# Supplementary Note: Stepwise Redesign of a Minibinder against the Hydrogenase Maturation Factor HypA

Target, hydrogenase maturation factor HypA from Lolliginicoccus: MHELAITESIVDAVCEHAAGRRVRSVQVEIGALCAVVPDAMHFCFDLATAGTIADGAALDLDIITARARCKACDREFVLVDMILLCDCGSADVDVITGREMCIKSMKVG

Starting binder, a 64-residue minibinder: GRYFRRELERYVERDENGEPYTVVVFLRGEVDENGEEVEEDAERWVEIVRRLSDDEDEIIFRKQ

A model of the two together, with the target as the first chain:
Amino acid sequence: MHELAITESIVDAVCEHAAGRRVRSVQVEIGALCAVVPDAMHFCFDLATAGTIADGAALDLDIITARARCKACDREFVLVDMILLCDCGSADVDVITGREMCIKSMKVG
Amino acid sequence: GRYFRRELERYVERDENGEPYTVVVFLRGEVDENGEEVEEDAERWVEIVRRLSDDEDEIIFRKQ
């Protein structure tokens, strides 16, 4: 499952940063282009944390809007699907946001 | 550990109820096999640690 692989990677990093401290909550940024289902993320997070120092930790998902910049016309626009195409017709675009997969913060203790 | 921790600053903030808590800002980065800070081609980040109570910290991660 796509969400399980993502949550396993996140939990590994969470436990590393916890350095033996009990993890109470984790705030995670996930880009919209990662195409996760939030309920699946919460389910997989509970599975991945079971038996670790993060067992029972609350997960706060922050889904980051996907944005791109067109290199042909220099416009910045929101990506509402997986299609990397500017309104000007150019596919020569840079993704600015929407591919995040990182820990924003955590509470330990 | 594999990472060094260097205190950059320390100050006090107050919560919504006016209760003070300590904030410590750390630079984190890679160490080599000898425990020395790696300076070239090394990832570094900032941790902002908010001491919310005697037994609870909030750690906020920032790219440098």
């Amino acid at each position: 499952m796509h969400e399980l692989a993502i949550t396993e990677s996140i939990v590994d990093a969470v436990c590393e940063h916890a350095a033996g401290r009990r993890v109470r909550s984790v705030q995670v940024e996930i880009g919209a282009l990662c195409a996760v289902v939030p309920d699946a993320m919460h389910f997989c997070f509970d599975l991945a944390t079971a038996g670790t120092i993060a067992d029972g930790a609350a997960l706060d998902l922050d889904i980051i809007t996907a944005r791109a910049r067109c290199k042909a016309c220099d416009r910045e626009f929101v990506l509402v699907d997986m299609i990397l195409l500017c309104d000007c017709g150019s596919a020569d675009v840079d993704v600015i946001t929407g591919r995040e997969m990182c820990i924003k913060s955590m509470k330990v203790g | 550990g594999r990472y060094f921790r260097r205190e950059l600053e320390r100050y006090v903030e107050r919560d919504e109820n006016g209760e003070p808590y300590t904030v410590v800002v750390f630079l984190r980065g890679e160490v080599d096999e000898n425990g020395e800070e790696v300076e070239e081609d090394a990832e570094r980040w900032v941790e902002i640690v908010r001491r919310l109570s005697d037994d609870e910290d909030e750690i906020i991660f920032r790219k440098q």

HypA is a metallochaperone that helps deliver nickel to [NiFe]-hydrogenases. The effects on binding described here, like the structures themselves, are computed by a prediction model; none has been measured in a laboratory.

The target site combines a helix carrying E16 and H17, a strand running from C102 to V108, and two basic residues nearby, R21 and R24. It therefore offers both greasy surface (I103, M106, V108) and positive charge (R21, R24, K107). In the starting model, the binder's strand 4 pairs with the target's strand through the backbones of D57, I59 and F61. The side chain of F61 lies against the target's H17, I103, S105 and M106. Binder residues D55 and E56 form salt bridges with the target's R24, L52 and E58 rest on its K107, and W45 rests on its H17. Binder residue R5 sits close to the target's R21, a pairing of like charges.

Each candidate below carries two replacements and is compared with the incumbent, the best design up to that point.

## 1. D55R/F61R

D55 lies in a loop and holds the target's R24 through a salt bridge and a backbone hydrogen bond. F61, in strand 4, covers the target's H17, I103, S105 and M106 while its backbone pairs with K104. With arginine at both positions, predicted binding is far weaker, and the incumbent stays. The model settles on no reliable pose, so new contacts cannot be read. A likely factor is charge: R55 would face the target's R24 with repulsion in place of attraction.

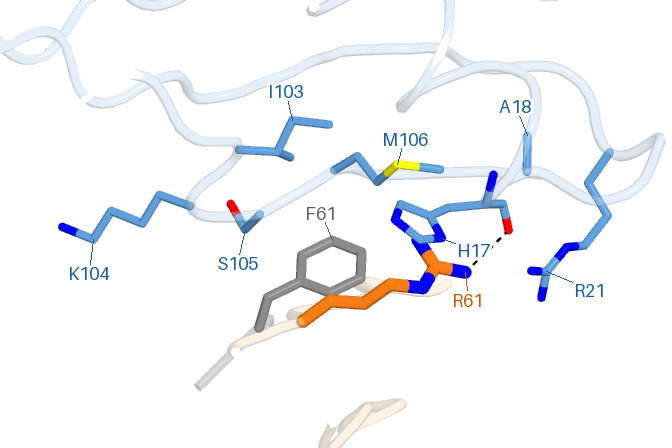
Close-up of F61R with target residues H17, A18, R21, I103, K104, S105 and M106 (old side chain gray, new one orange, target blue). In every panel, a dashed line is a polar contact in that particular model; the discussion ignores those that don't recur across predictions.

## 2. E58W/I59D

Both positions are in strand 4. E58 rests on the target's K107; I59 lies against V108 and pairs with M106 through its backbone. The candidate carrying tryptophan and aspartate ranks far worse, and neither replacement is kept. Its placement is too uncertain for contacts to be assigned. The aspartate probably suits this spot badly, since it puts a charge where a greasy side chain met the target's valine.

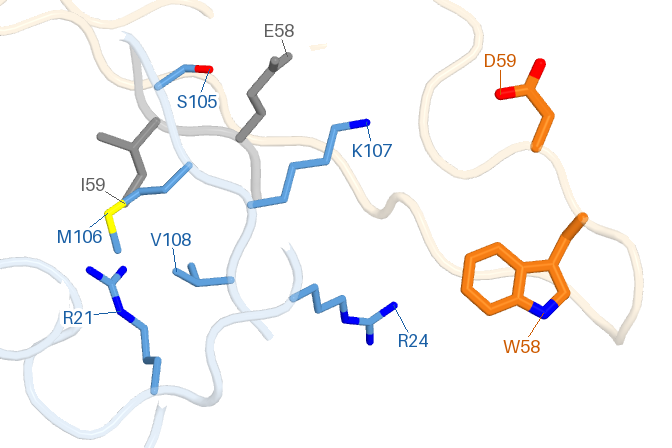
Close-up of E58W and I59D, laid onto the earlier design's pose, with target residues R21, R24, S105, M106, K107 and V108.

## 3. E56Y/F61Y

E56 forms a salt bridge with the target's R24 and also lies against it. F61 is the aromatic residue over H17, I103, S105 and M106. Tyrosine replaces both. The modelled interaction gets weaker, and the incumbent is unchanged. No dependable pose emerges. One plausible contribution is the loss of negative charge opposite the target's R24, though the pair cannot be separated.

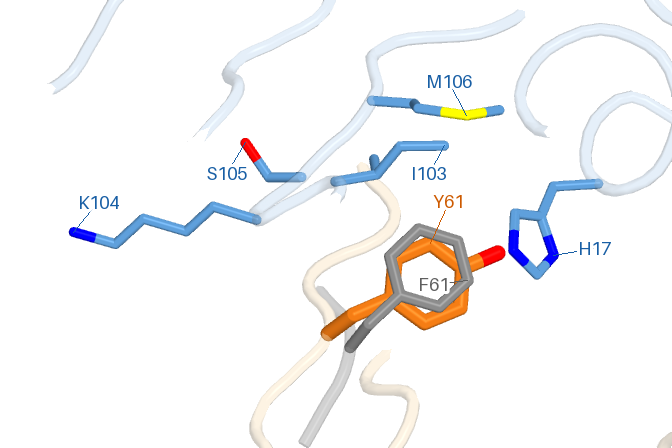
Close-up of F61Y with target residues H17, I103, K104, S105 and M106.

## 4. Y3L/E58Q

Y3, in strand 1, makes only slight contact with the target's E16, while E58 rests on K107. Leucine and glutamine take their places. This candidate ranks worse than the incumbent and is set aside. The new contacts remain unresolved. Glutamine is close to glutamate in size but neutral, so a weaker attraction to the target's lysine may play a part.

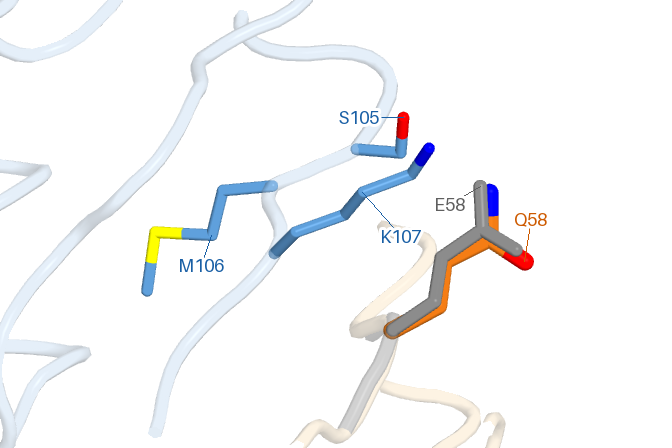
Close-up of E58Q with target residues S105, M106 and K107.

## 5. L52P/D57A

L52, in strand 3, rests on the target's K107. D57, in strand 4, pairs with V108 backbone to backbone. With proline and alanine here, predicted binding drops by a large margin, and the incumbent remains. The model gives no trustworthy arrangement. Proline is a poor fit within a strand, which may disturb the binder itself as much as its contact with the target.

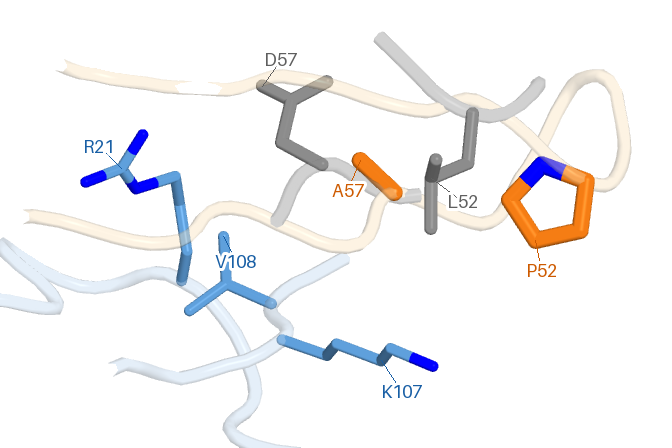
Close-up of D57A and L52P, laid onto the earlier design's pose, with target residues R21, K107 and V108.

## 6. L52I/F61Y

The same leucine, resting on the target's K107, becomes isoleucine, and F61, over H17, I103, S105 and M106, becomes tyrosine. Both changes are modest in size, yet the candidate ranks far worse and is not carried forward. Without a reliable pose, the contacts do not explain so large a loss.

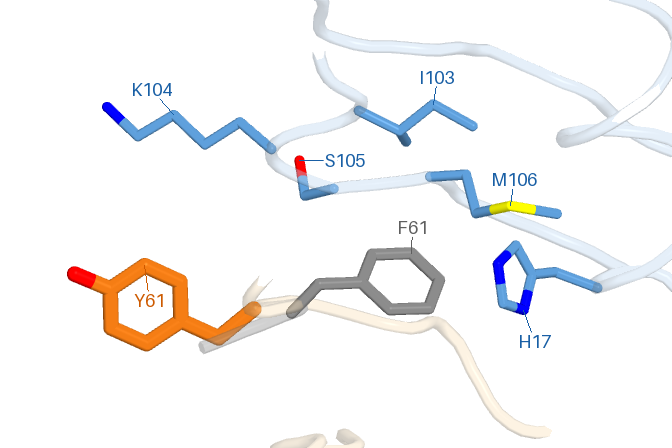
Close-up of F61Y, laid onto the earlier design's pose, with target residues H17, I103, K104, S105 and M106.

## 7. E47Q/E56S

E47, in strand 3, only grazes the target's H17. E56 holds R24 by a salt bridge. Glutamine and serine replace them. Predicted binding is stronger, and both replacements pass into the new incumbent. Q47 has no steady contact with the target, and S56 now lies against K107. D55 and E58 give up their contacts with R24 and K107, while D54 gains a salt bridge with K107. That new bridge may offset some of what is lost, but the contacts do not fully account for the gain.

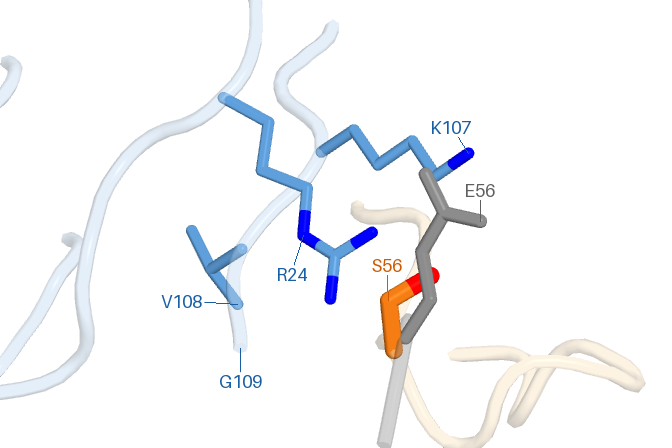
Close-up of E56S with target residues R24, K107, V108 and G109.

## 8. D54T/F61M

In the current incumbent, D54 forms salt bridges with the target's R24 and K107, and F61 covers H17, I103 and M106. The replacements are threonine and methionine. The modelled interaction gets weaker, so the incumbent holds. T54 has no steady contact. M61 keeps H17, I103 and the backbone pairing with K104 but loses M106, which I59 now touches. E58 regains K107 as S56 leaves it. The loss of an acid beside two basic target residues is a reasonable suspect.

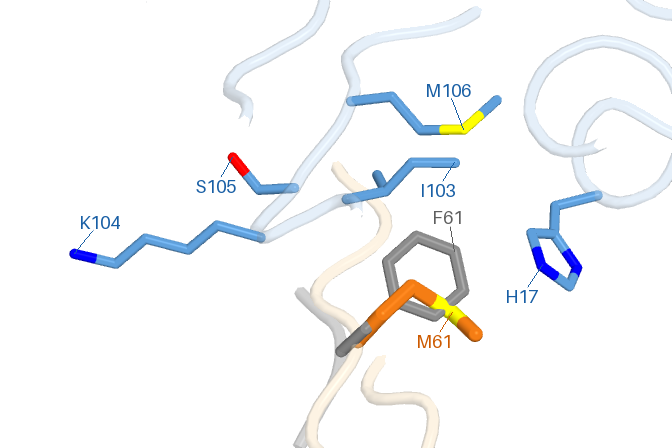
Close-up of F61M with target residues H17, I103, K104, S105 and M106.

## 9. F26Y/F61L

F26, in strand 2, lies against the target's H17, close to the area covered by F61. Tyrosine goes in at 26 and leucine at 61. The candidate ranks worse, and neither change is kept. Y26 still covers H17 and adds a hydrogen bond to it; L61 retains H17, I103 and the pairing with K104 but not M106. Leucine's lack of an aromatic ring may cost more than the new hydrogen bond returns.

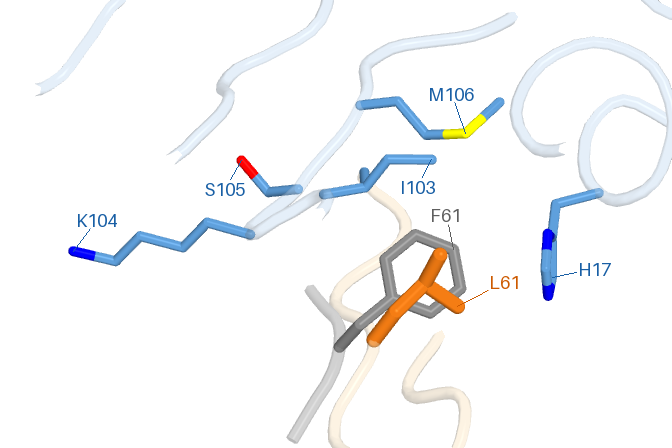
Close-up of F61L with target residues H17, I103, K104, S105 and M106.

## 10. D54L/I59M

D54 bridges the target's R24 and K107, and I59 lies on V108 while pairing with M106. Leucine and methionine are substituted. Predicted binding is much weaker, and the incumbent stays in place. The binder also lands differently: L54 rests on the target's A5 and I6, and M59 on its C34. Exchanging an acid for a greasy side chain may have removed part of what favored the original site.

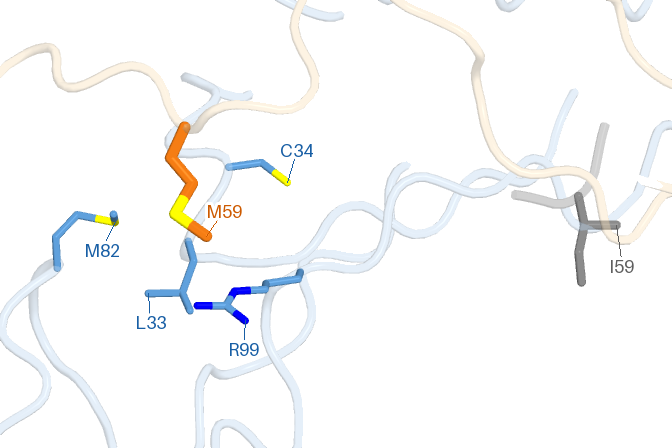
Close-up of I59M, with the old binder laid onto the new pose and target residues L33, C34, M82 and R99.

## 11. F4Y/D57L

F4, in strand 1, has no steady contact with the target. D57 forms a salt bridge with R21 and pairs with V108 through its backbone. With tyrosine and leucine, the candidate falls far behind the incumbent, which is retained. No pose can be relied on. Leucine cannot form a salt bridge with the target's R21, a possible part of the loss.

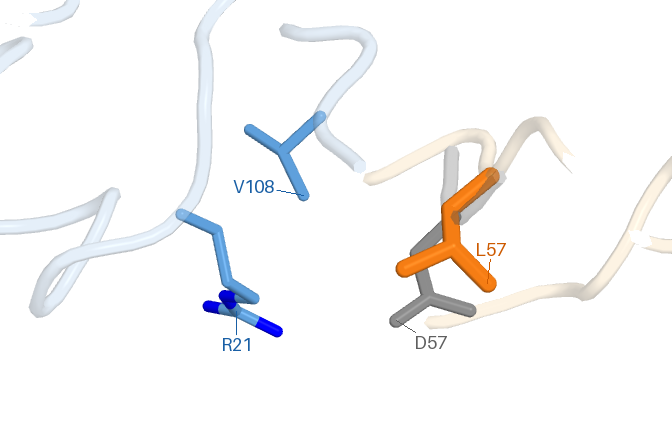
Close-up of D57L, laid onto the earlier design's pose, with target residues R21 and V108.

## 12. R28F/S56E

R28, in strand 2, forms a salt bridge with the target's E16, and S56 lies against K107. Phenylalanine replaces the arginine, and glutamate returns at 56. Predicted binding is far stronger, and both replacements enter the new incumbent. F28 covers the target's A13, E16 and H17. E56 touches R24 and K107 and restores the salt bridge with R24. R2 and Y3 now reach D12, and Y3 hydrogen-bonds to S9, while D54 and D57 lose their salt bridges with K107 and R21. The broader aromatic cover and the recovered charge pairing both look helpful, but their shares cannot be separated.

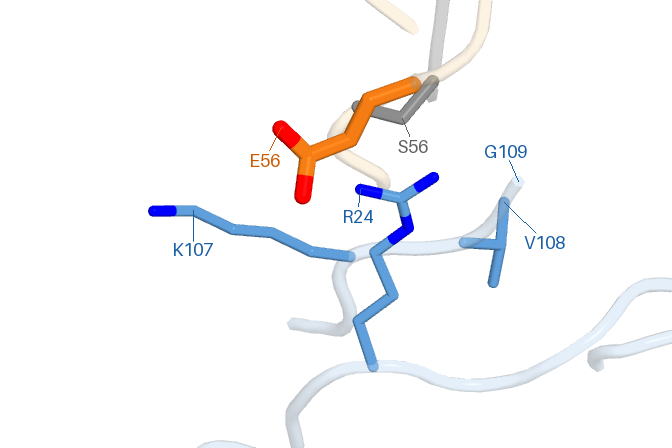
Close-up of S56E with target residues R24, K107, V108 and G109.

## 13. F28H/F61L

F28 covers the target's A13, E16 and H17; F61 spans H17 and I103 through M106. Histidine and leucine replace them. The candidate ranks far worse, leaving the incumbent as it was. H28 only brushes E16, and L61 is reduced to H17, I103 and the backbone pairing with K104. R2 and Y3 lose their contacts with D12 and S9, though E58 gains K107. Both replacements give up greasy aromatic surface, a likely reason for the drop.

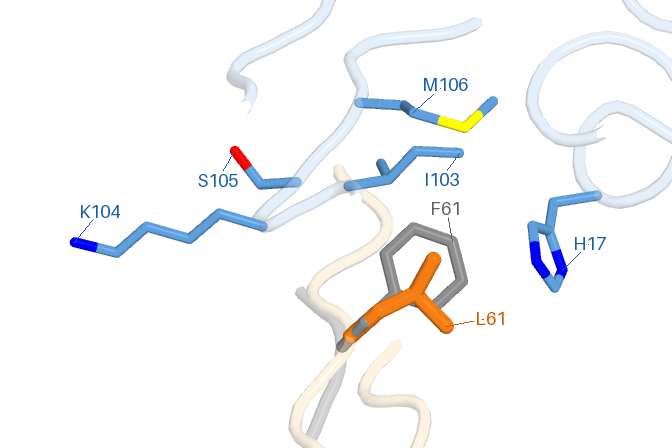
Close-up of F61L with target residues H17, I103, K104, S105 and M106.

## 14. F28E/Q47M

F28 again starts over A13, E16 and H17, while Q47 has no steady contact. Glutamate and methionine go in. The modelled interaction gets far weaker, and the incumbent survives. E28 finds no steady partner. M47 reaches H17, W45 reaches C102, and R5 and D57 form salt bridges with E16 and R21, but R2 and Y3 lose D12 and S9. An acid at 28 probably sits poorly near the target's own E16.

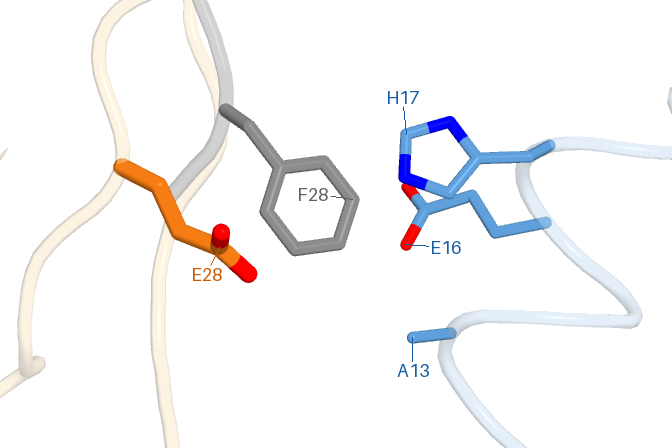
Close-up of F28E with target residues A13, E16 and H17.

## 15. Y3R/E56Q

Y3 hydrogen-bonds to the target's S9 and lies against D12 and A13. E56 touches R24 and K107 and forms a salt bridge with R24. Arginine and glutamine replace them. Predicted binding is much weaker, and neither is adopted. R3 keeps only the hydrogen bond to S9, and Q56 only its contact with R24. R2 loses D12 and D55 loses its salt bridge with R24, while E58 gains K107. Neutral glutamine cannot form the salt bridge, which likely contributes.

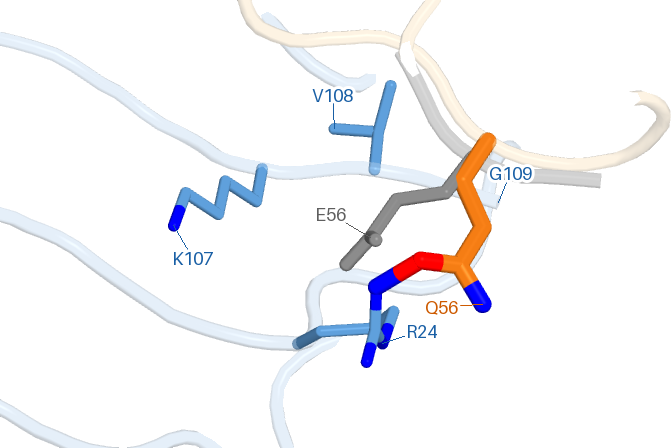
Close-up of E56Q with target residues R24, K107, V108 and G109.

## 16. F26Y/I59V

F26 lies against the target's H17; I59 lies on V108 and pairs with M106. Tyrosine and valine are close relatives of the originals, yet the candidate ranks far worse and the incumbent stands. Y26 loses its steady contact. V59 keeps both of its partners and adds side-chain contact with M106. Elsewhere, R2, Y3 and R5 lose D12, S9 and H17 respectively; Y3 gains E16, and R5 comes close to R21, like charge to like. The visible losses lie toward the target's helix, but their cause is unclear.

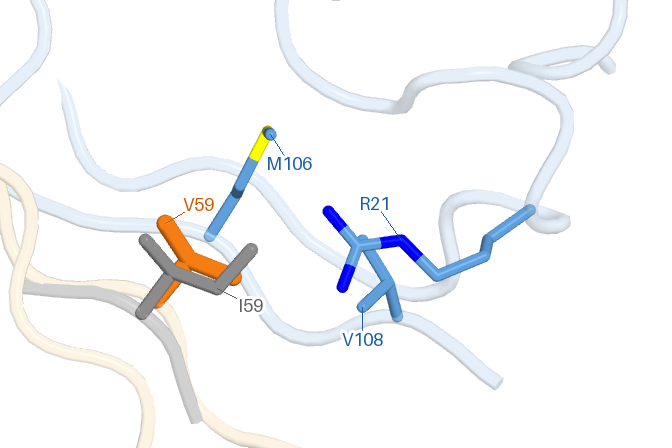
Close-up of I59V with target residues R21, M106 and V108.

## 17. R2N/F28L

R2, in a loop, lies on the target's S9 and D12 and forms a salt bridge with D12. F28 covers A13, E16 and H17. With asparagine and leucine, predicted binding is far weaker, and the incumbent is kept. N2 retains a hydrogen bond to D12, and L28 touches only H17. Loss of the positive charge opposite D12 and of the aromatic ring may both matter.

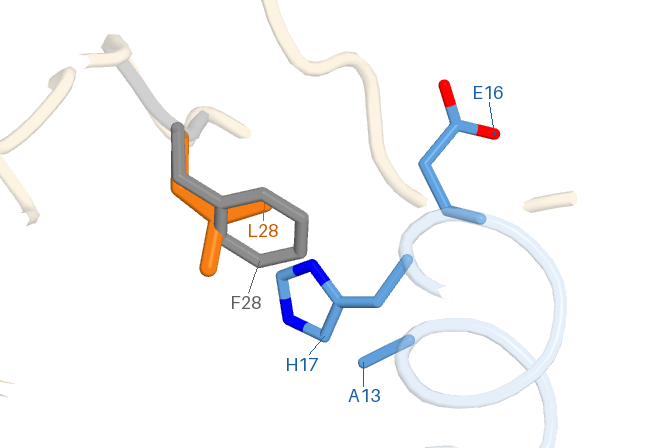
Close-up of F28L with target residues A13, E16 and H17.

## 18. F4Y/F28Q

F4 makes marginal contact with the target's E16, whereas F28 covers A13, E16 and H17. Tyrosine and glutamine replace them. The candidate ranks far worse, and the incumbent is unchanged. Neither new side chain holds a steady contact. R2 and Y3 again lose D12 and S9, and E58 gains K107. Polar glutamine is probably a poor substitute for a greasy ring here.

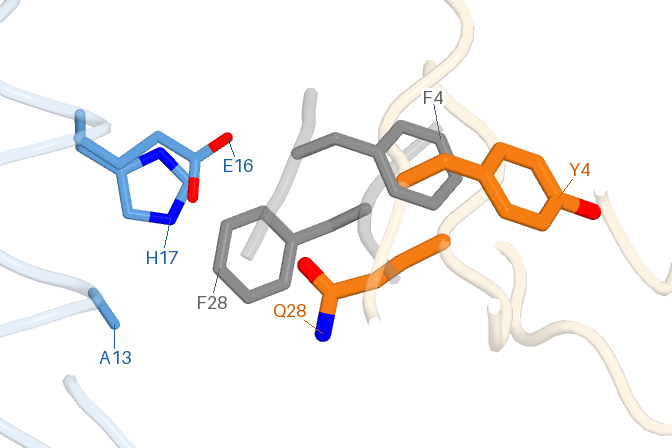
Close-up of F28Q and F4Y with target residues A13, E16 and H17.

## Final design

The best design is the incumbent from candidate 12: GRYFRRELERYVERDENGEPYTVVVFLFGEVDENGEEVEEDAERWVQIVRRLSDDEDEIIFRKQ

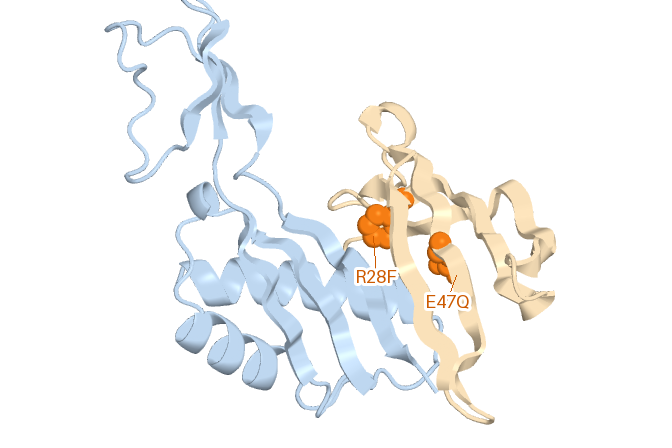
The whole final complex, with the target pale blue, the binder pale orange, and side chains that differ from the start shown as orange spheres.

It differs from the start only by E47Q and R28F, since position 56 went from glutamate to serine and back. Its predicted binding is far stronger than the starting design's, though whether it binds in reality is unknown.

## What this target wants from a binder

The predictions favor aromatic side chains facing the target's H17. F28 also covers A13 and E16, and histidine, glutamate, leucine and glutamine there all accompany large losses. F61 covers H17, I103 and M106; arginine, tyrosine, methionine and leucine all appear in weaker candidates. F26 is best left as phenylalanine, since tyrosine fares worse in both of its trials.

Opposite R24, R21 and K107, the predictions favor acids. D55 and E56 hold R24 in the final model. Position 56 is not absolute, because serine came with an improvement alongside E47Q, but tyrosine and glutamine did not. Replacements at D54, D57 and E58 also accompany losses. Near D12 and S9, arginine at 2 and tyrosine at 3 are favored. Along the target's strand, I59 and L52 suit greasy contact, and even close substitutes appear only in weaker candidates.

What to avoid follows from this: positive charge facing R24, an acid near E16, a charge against V108, and proline in strand 3. Every candidate changed two positions at once, so these are patterns in predictions rather than isolated effects. Testing the replacements singly would sharpen them.